# Changes to a minibinder against a DUF4177 domain-containing protein

The target was a bacterial DUF4177 domain-containing protein.

Target sequence: MMYKVVEISTVTDEEIERTVNEWASKGYAFASIHFVTSQASRRPVMAFLFFTAPGEGASQGAAGRSEA

Starting binder sequence: SDKKEWIKRMIKIQIFLLKYFAGGDDDVKKILKKLKKAIDTGDDSELREILKKIKDMYKKYKKKGDEKIVNTLETLIELVEDLLDD

Folding the sequences together gives this model.
């Protein structure tokens, strides 16, 4: 399973949606989000979006065997 | 007012996340449309009704063990309560 992590510094629904759609067009599925807040506030200052690329493991499956 | 604006922004983020993770649930779709409208119009009576439904959804998804939806609903509950508290 391959992951992609994307950092955003403008934490809005519009920016999250745009980023999710951008990576969906590249074949990645949005998996989860992690918000980073300042200690003095519950307001997020950044977020990390986690994506997976399910369903494209055919060539990777061939590569993962007898390395040694 | 500044406080209310960031709360509404966070609620909109939770609406997107719920649509993404639980968008196949028709009850979720209906309540999210009502929630967005209630925030846009400032309808506190509707927000209180929606909050009850969101708490019921939280209990449902907590039993299922769907962590992404549970975390989103928990955050949404806190934000809607904060918005109503002024």
């Amino acid at each position: 399973m391959m992951y992609k992590v994307v950092e955003i510094s403008t934490v809005t629904d519009e920016e999250i949606e745009r980023t999710v759609n951008e990576w969906a067009s590249k074949g990645y599925a949005f998996a989860s989000i992690h918000f980073v807040t300042s200690q003095a506030s519950r307001r997020p200052v950044m977020a990390f979006l986690f994506f997976t690329a399910p369903g494209e493991g055919a060539s990777q499956g061939a590569a993962g065997r007898s390395e040694a | 007012s500044d406080k209310k604006e960031w709360i509404k922004r966070m609620i909109k983020i939770q609406i997107f996340l719920l649509k993404y993770f639980a968008g196949g649930d028709d009850d979720v779709k209906k309540i999210l449309k009502k929630l967005k409208k209630a925030i846009d119009t400032g309808d506190d009576s509707e927000l209180r009704e929606i909050l009850k439904k969101i708490k019921d959804m939280y209990k449902k998804y907590k039993k299922k063990g769907d962590e992404k939806i549970v975390n989103t609903l928990e955050t949404l509950i806190e934000l809607v309560e904060d918005l109503l508290d002024d």

All structures and binding outcomes described here were predicted by computation, and none was measured in a laboratory.

## Y to V at position 20

The first candidate changed Y to V at binder position 20 and scored level with the reference, the best design so far, which here was the starting binder. Y20, in helix 1, had rested against target V20 and F30 and hydrogen-bonded to the F30 backbone. The shorter valine only grazed F30, so the contacts did not explain the tie. The change was not kept.

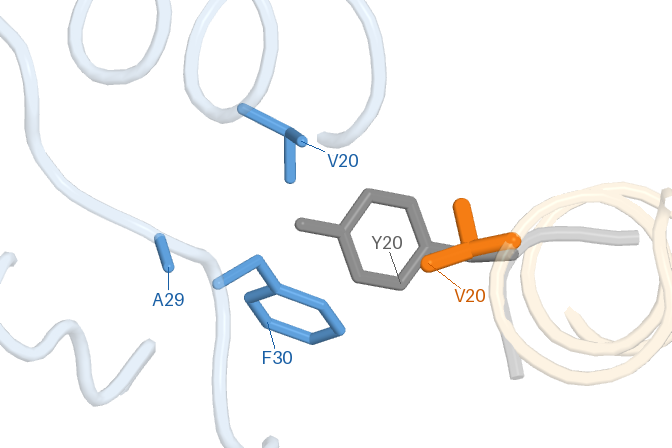
Y to V at position 20 near target V20, A29 and F30, with the old side chain gray, the new one orange and target residues blue. These views use one predicted model apiece and draw its polar contacts as dashes; the text follows the consensus of the predictions, so the two can differ.

## I to F at position 13, Y to F at position 20

Changing I to F at position 13 and Y to F at position 20 gave a candidate that scored far below the reference. It could not be placed reliably on the target. Binder I13 had nestled among target V11, T12, D13, I16 and F35, where a rigid ring may have been too bulky. Position 20 also lost its hydroxyl, however, so the cause stayed uncertain.

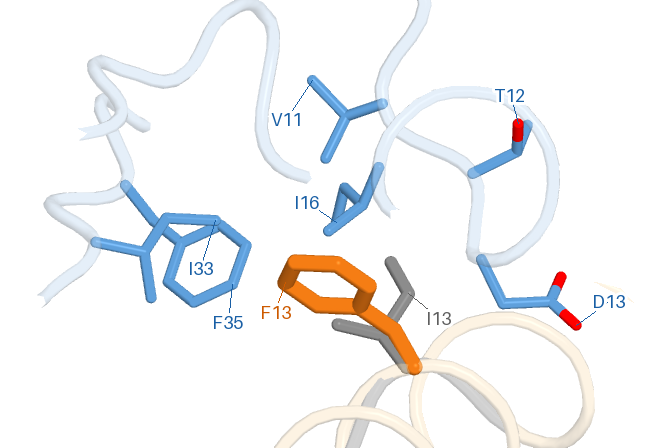
I to F at position 13, laid onto the earlier design's pose, with target V11, T12, D13, I16, I33 and F35.

## W to E at position 6, R to E at position 9

With W to E at position 6 and R to E at position 9, the candidate scored above the reference and replaced it. In helix 1, W6 had lain against target R42 and R43, and R9 against target T12. Both glutamates formed salt bridges with R43, and E6 also hydrogen-bonded to target S41. Negative charge probably suited this positively charged loop, although neither change was tested alone.

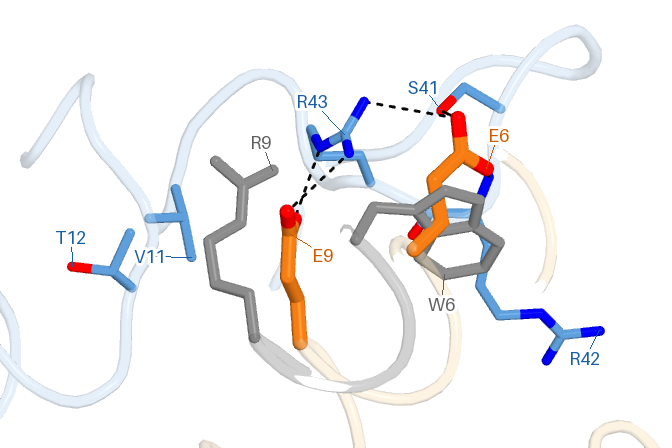
W to E at position 6 and R to E at position 9, with target V11, T12, S41, R42 and R43.

## F to I at position 21, D to Q at position 82

The pairing of F to I at position 21 and D to Q at position 82 scored far below the reference. Binder F21 had leaned on target F30, whereas isoleucine merely brushed target A63. In helix 4, a salt bridge from D82 to target R42 gave way to a hydrogen bond from neutral glutamine. The binder shifted, and its K68 lost a hydrogen bond to the target's A31 backbone. Losing either the ring or the charge could have been responsible.

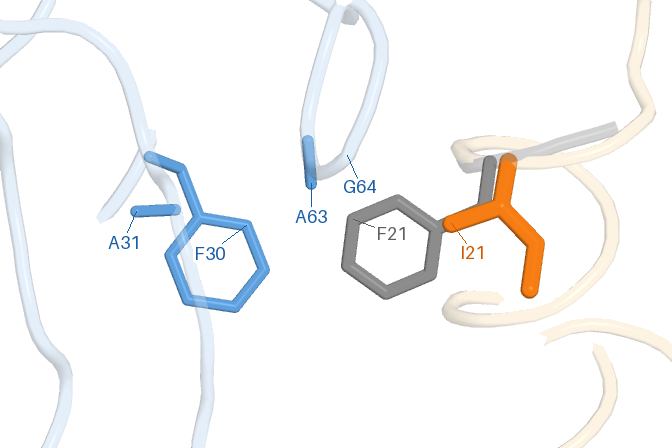
F to I at position 21, with target F30, A31, A63 and G64.

## K to P at position 12, D to Q at position 86

This candidate carried K to P at position 12 and D to Q at position 86 and scored about even with the reference, which stayed. Proline touched target D13 as lysine had, while position 86, at the binder's end, made no lasting contact either way. Binder M10 gained contact with target R43, but E6 lost its salt bridge there. Proline usually strains a helix, yet no net cost appeared.

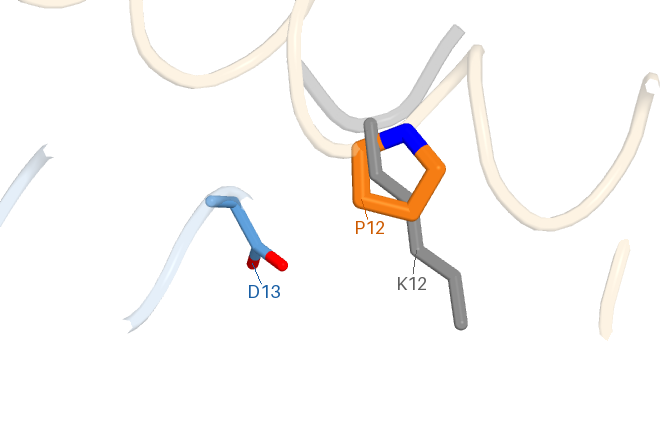
K to P at position 12, beside target D13.

## F to Y at position 16

On its own, F to Y at position 16 scored much the same as the reference and was set aside. Both rings lay against I16, E17 and V20 on the target's helix. The added hydroxyl apparently fitted without offering anything useful.

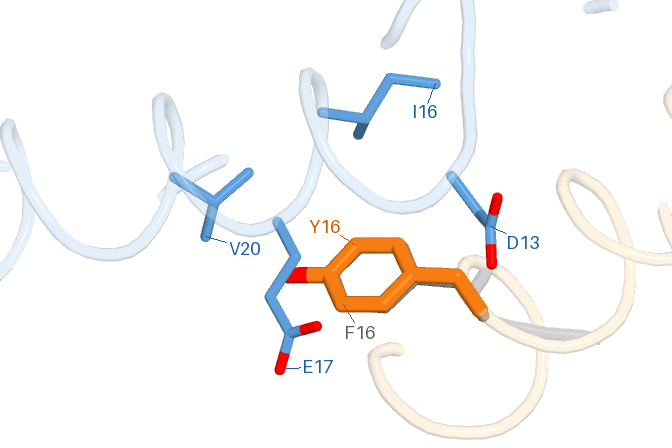
F to Y at position 16, with target D13, I16, E17 and V20.

## K to R at position 12, Y to V at position 20

Combining K to R at position 12 with Y to V at position 20 produced a candidate that scored below the reference. Arginine preserved the positive charge and the contact with target D13. Valine touched target F30 but did not reach target V20. That lost packing may have mattered, but the same valine had been neutral in the starting binder, so it could not take sole blame.

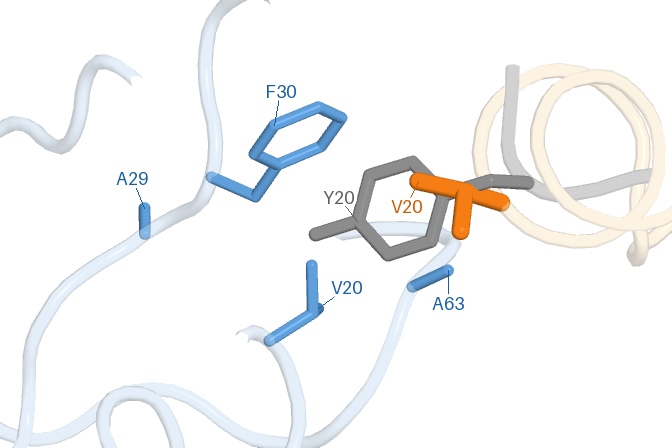
Y to V at position 20, with target V20, A29, F30 and A63.

## Y to I at position 20, F to Y at position 21

A candidate with Y to I at position 20 and F to Y at position 21 scored far below the reference. Both new side chains still met target F30, but isoleucine lost target V20, and binder E6 lost its salt bridge to target R43. Thinner packing or a poorly accommodated hydroxyl at position 21 might have contributed, though the contacts hardly accounted for so large a drop.

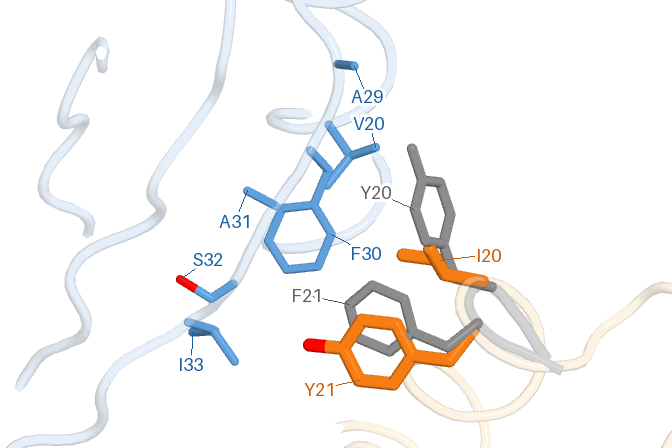
Y to I at position 20 and F to Y at position 21, with target V20 and A29 through I33.

## K to L at position 12, Q to S at position 14

Together, K to L at position 12 and Q to S at position 14 scored on a par with the reference and were not adopted. Leucine took over the contact with target D13, suggesting that a positive charge was not essential at position 12. Neither residue at position 14 engaged the target consistently.

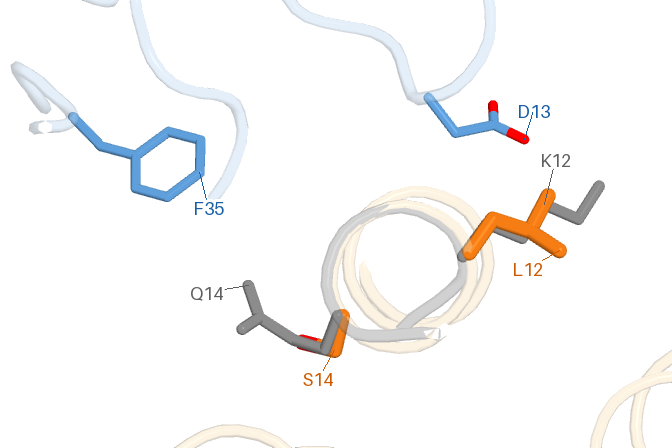
K to L at position 12 and Q to S at position 14, with target D13 and F35.

## L to A at position 18

The single change of L to A at position 18 scored above the reference and was carried forward. Neither side chain had a persistent contact with the target, but binder K36, in helix 2, gained a salt bridge to target D13. A smaller residue in helix 1 may have let the binder's helices settle differently, an indirect effect.

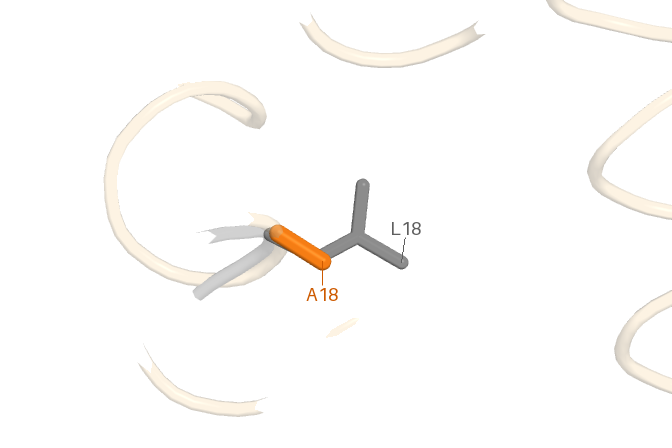
L to A at position 18, with no target residue near enough to draw.

## M to E at position 10

After a change of M to E at position 10, the candidate scored below the reference. Methionine had touched target R42 and P44. Glutamate retained only P44, and binder E6 lost its salt bridge to target R43. This position seemed to prefer a flexible nonpolar chain, despite the nearby arginines.

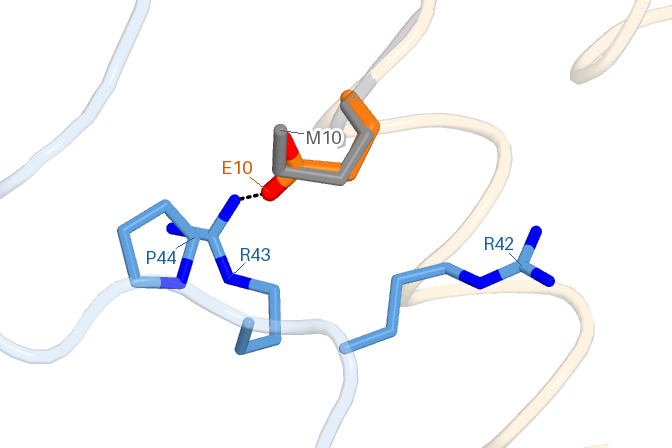
M to E at position 10, with target R42, R43 and P44.

## E to R at position 6

Reversing a charge, E to R at position 6, scored far below the reference. Binder E6 had hydrogen-bonded to target S41 and formed a salt bridge with target R43. Arginine lost both and brought its own positive charge close to R43, so repulsion probably compounded the loss.

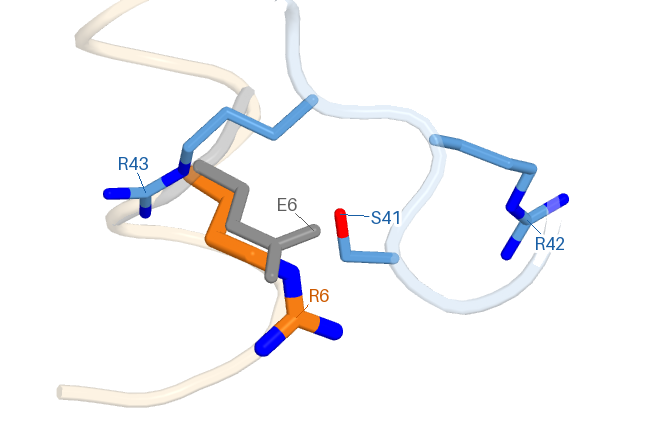
E to R at position 6, with target S41, R42 and R43.

## K to H at position 12, Y to M at position 20

The candidate bearing K to H at position 12 and Y to M at position 20 scored far below the reference. Histidine scarcely reached target D13. Methionine only skimmed target V20 and F30 and lacked tyrosine's hydrogen bond to the F30 backbone. Binder F16 also lost target V20, and binder K36 lost its salt bridge. The interface appeared to loosen broadly, with neither change isolated as the cause.

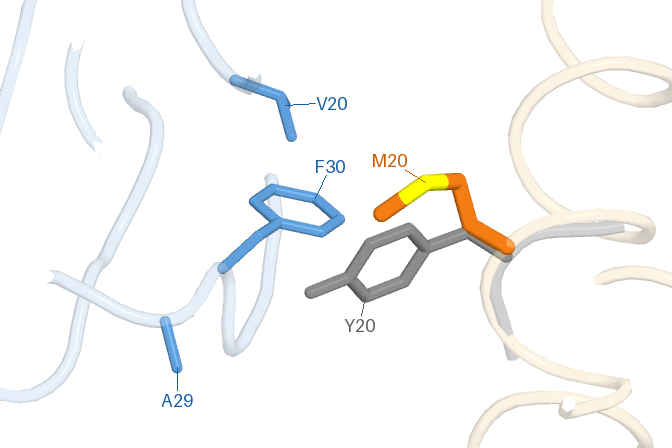
Y to M at position 20, with target V20, A29 and F30.

## F to Y at position 16, F to W at position 21

With F to Y at position 16 and F to W at position 21, the candidate scored above the reference and took its place. Binder Y16 kept target I16 and E17 but gave up target V20, and binder Y20 lost its hydrogen bond to the F30 backbone. Tryptophan met target F30 and A31, as phenylalanine had, perhaps covering that strand more fully. The earlier tie for Y16 alone pointed toward W21 as the source of the gain, although W21 was never tested separately.

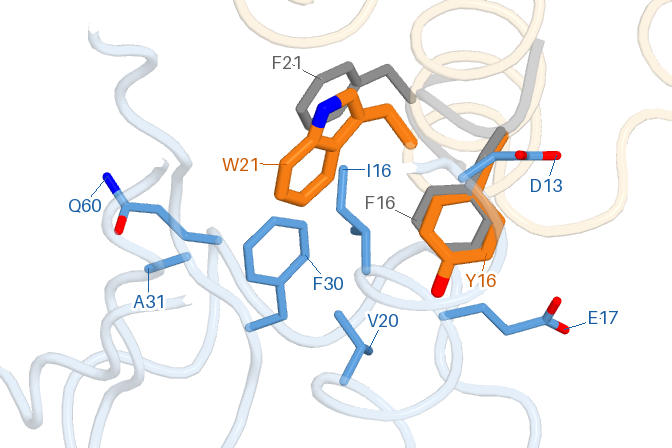
F to Y at position 16 and F to W at position 21, with target I16, E17, V20, F30 and A31.

## D to R at position 2, K to R at position 30

Changing D to R at position 2 and K to R at position 30 left the candidate scoring alongside the reference, which was retained. These positions, in binder helices 1 and 2, had no regular contact with the target before or after, which probably explained the tie.

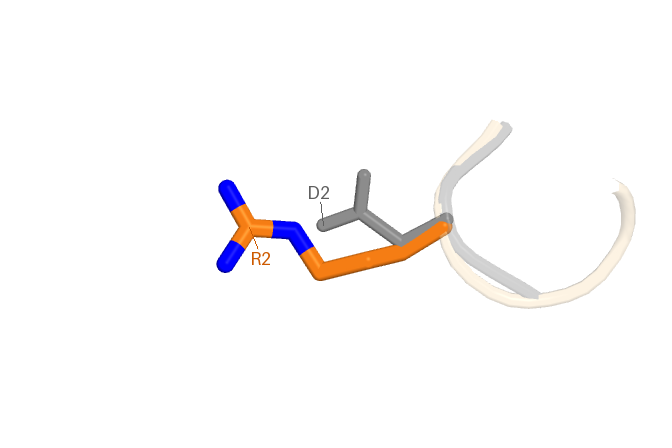
D to R at position 2, with no target residue within drawing range.

## Y to F at position 16, Y to V at position 20

When Y to F at position 16 accompanied Y to V at position 20, the candidate scored below the reference. Phenylalanine regained target V20 and binder W21 picked up target S32, but valine held only target F30, losing target V20. Since the two rings at position 16 had tied earlier, the smaller residue at position 20 was the likelier cause, despite its neutral result in the starting binder.

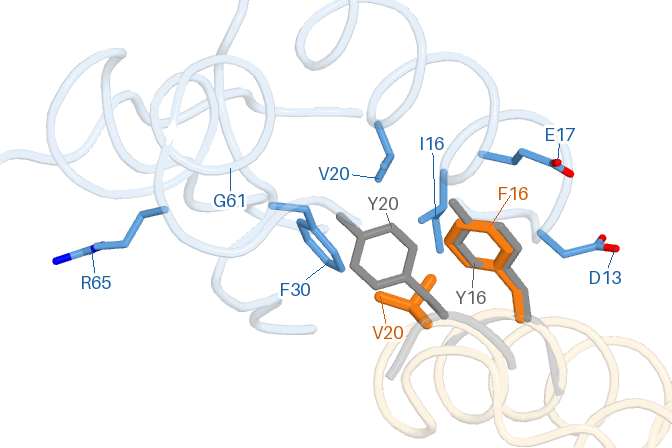
Y to F at position 16 and Y to V at position 20, with target I16, E17, V20 and F30.

## The resulting design

The best design scored far above the starting binder and had a confidently predicted interface. It carried W to E at position 6, R to E at position 9, F to Y at position 16, L to A at position 18 and F to W at position 21.

Final binder sequence: SDKKEEIKEMIKIQIYLAKYWAGGDDDVKKILKKLKKAIDTGDDSELREILKKIKDMYKKYKKKGDEKIVNTLETLIELVEDLLDD

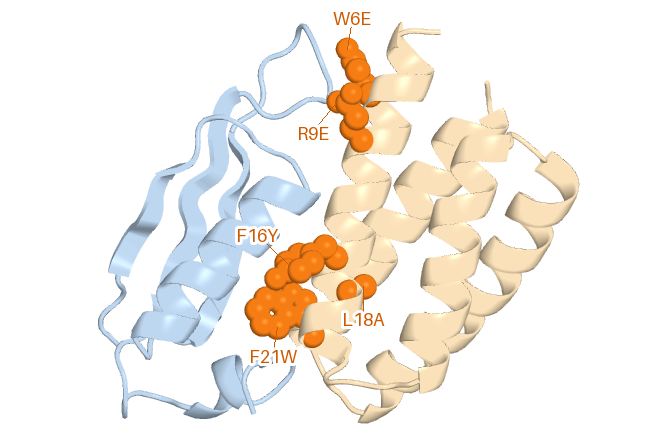
The whole final complex, with the target pale blue, the binder pale orange and side chains that differ from the start as orange spheres.

## What the predictions favored

Binder helix 1 carried most of the interface. Facing the target's S41 to P44 loop, the predictions favored glutamates at positions 6 and 9 and methionine at 10. Arginine at 6 and glutamate at 10 were changes to avoid.

Along the target's hydrophobic surface, the favored design kept aliphatic I13 and L17 against target F35 and its neighbors, though L17 was never varied. It placed aromatic rings at 16, 20 and 21: phenylalanine or tyrosine against the target's helix, tyrosine across target V20 and F30, and tryptophan against target F30 and A31. Replacing Y20 never helped. Candidates with phenylalanine at 13, or isoleucine or tyrosine at 21, scored far below their references, always alongside another change.

Supporting contacts came from binder K36 to target D13, K68 to the target's A31 backbone, and D82 to target R42. Position 12 tolerated proline or leucine, while positions 2, 14, 30 and 86 seemed to matter little. Just off the interface, the predictions favored a small alanine at position 18.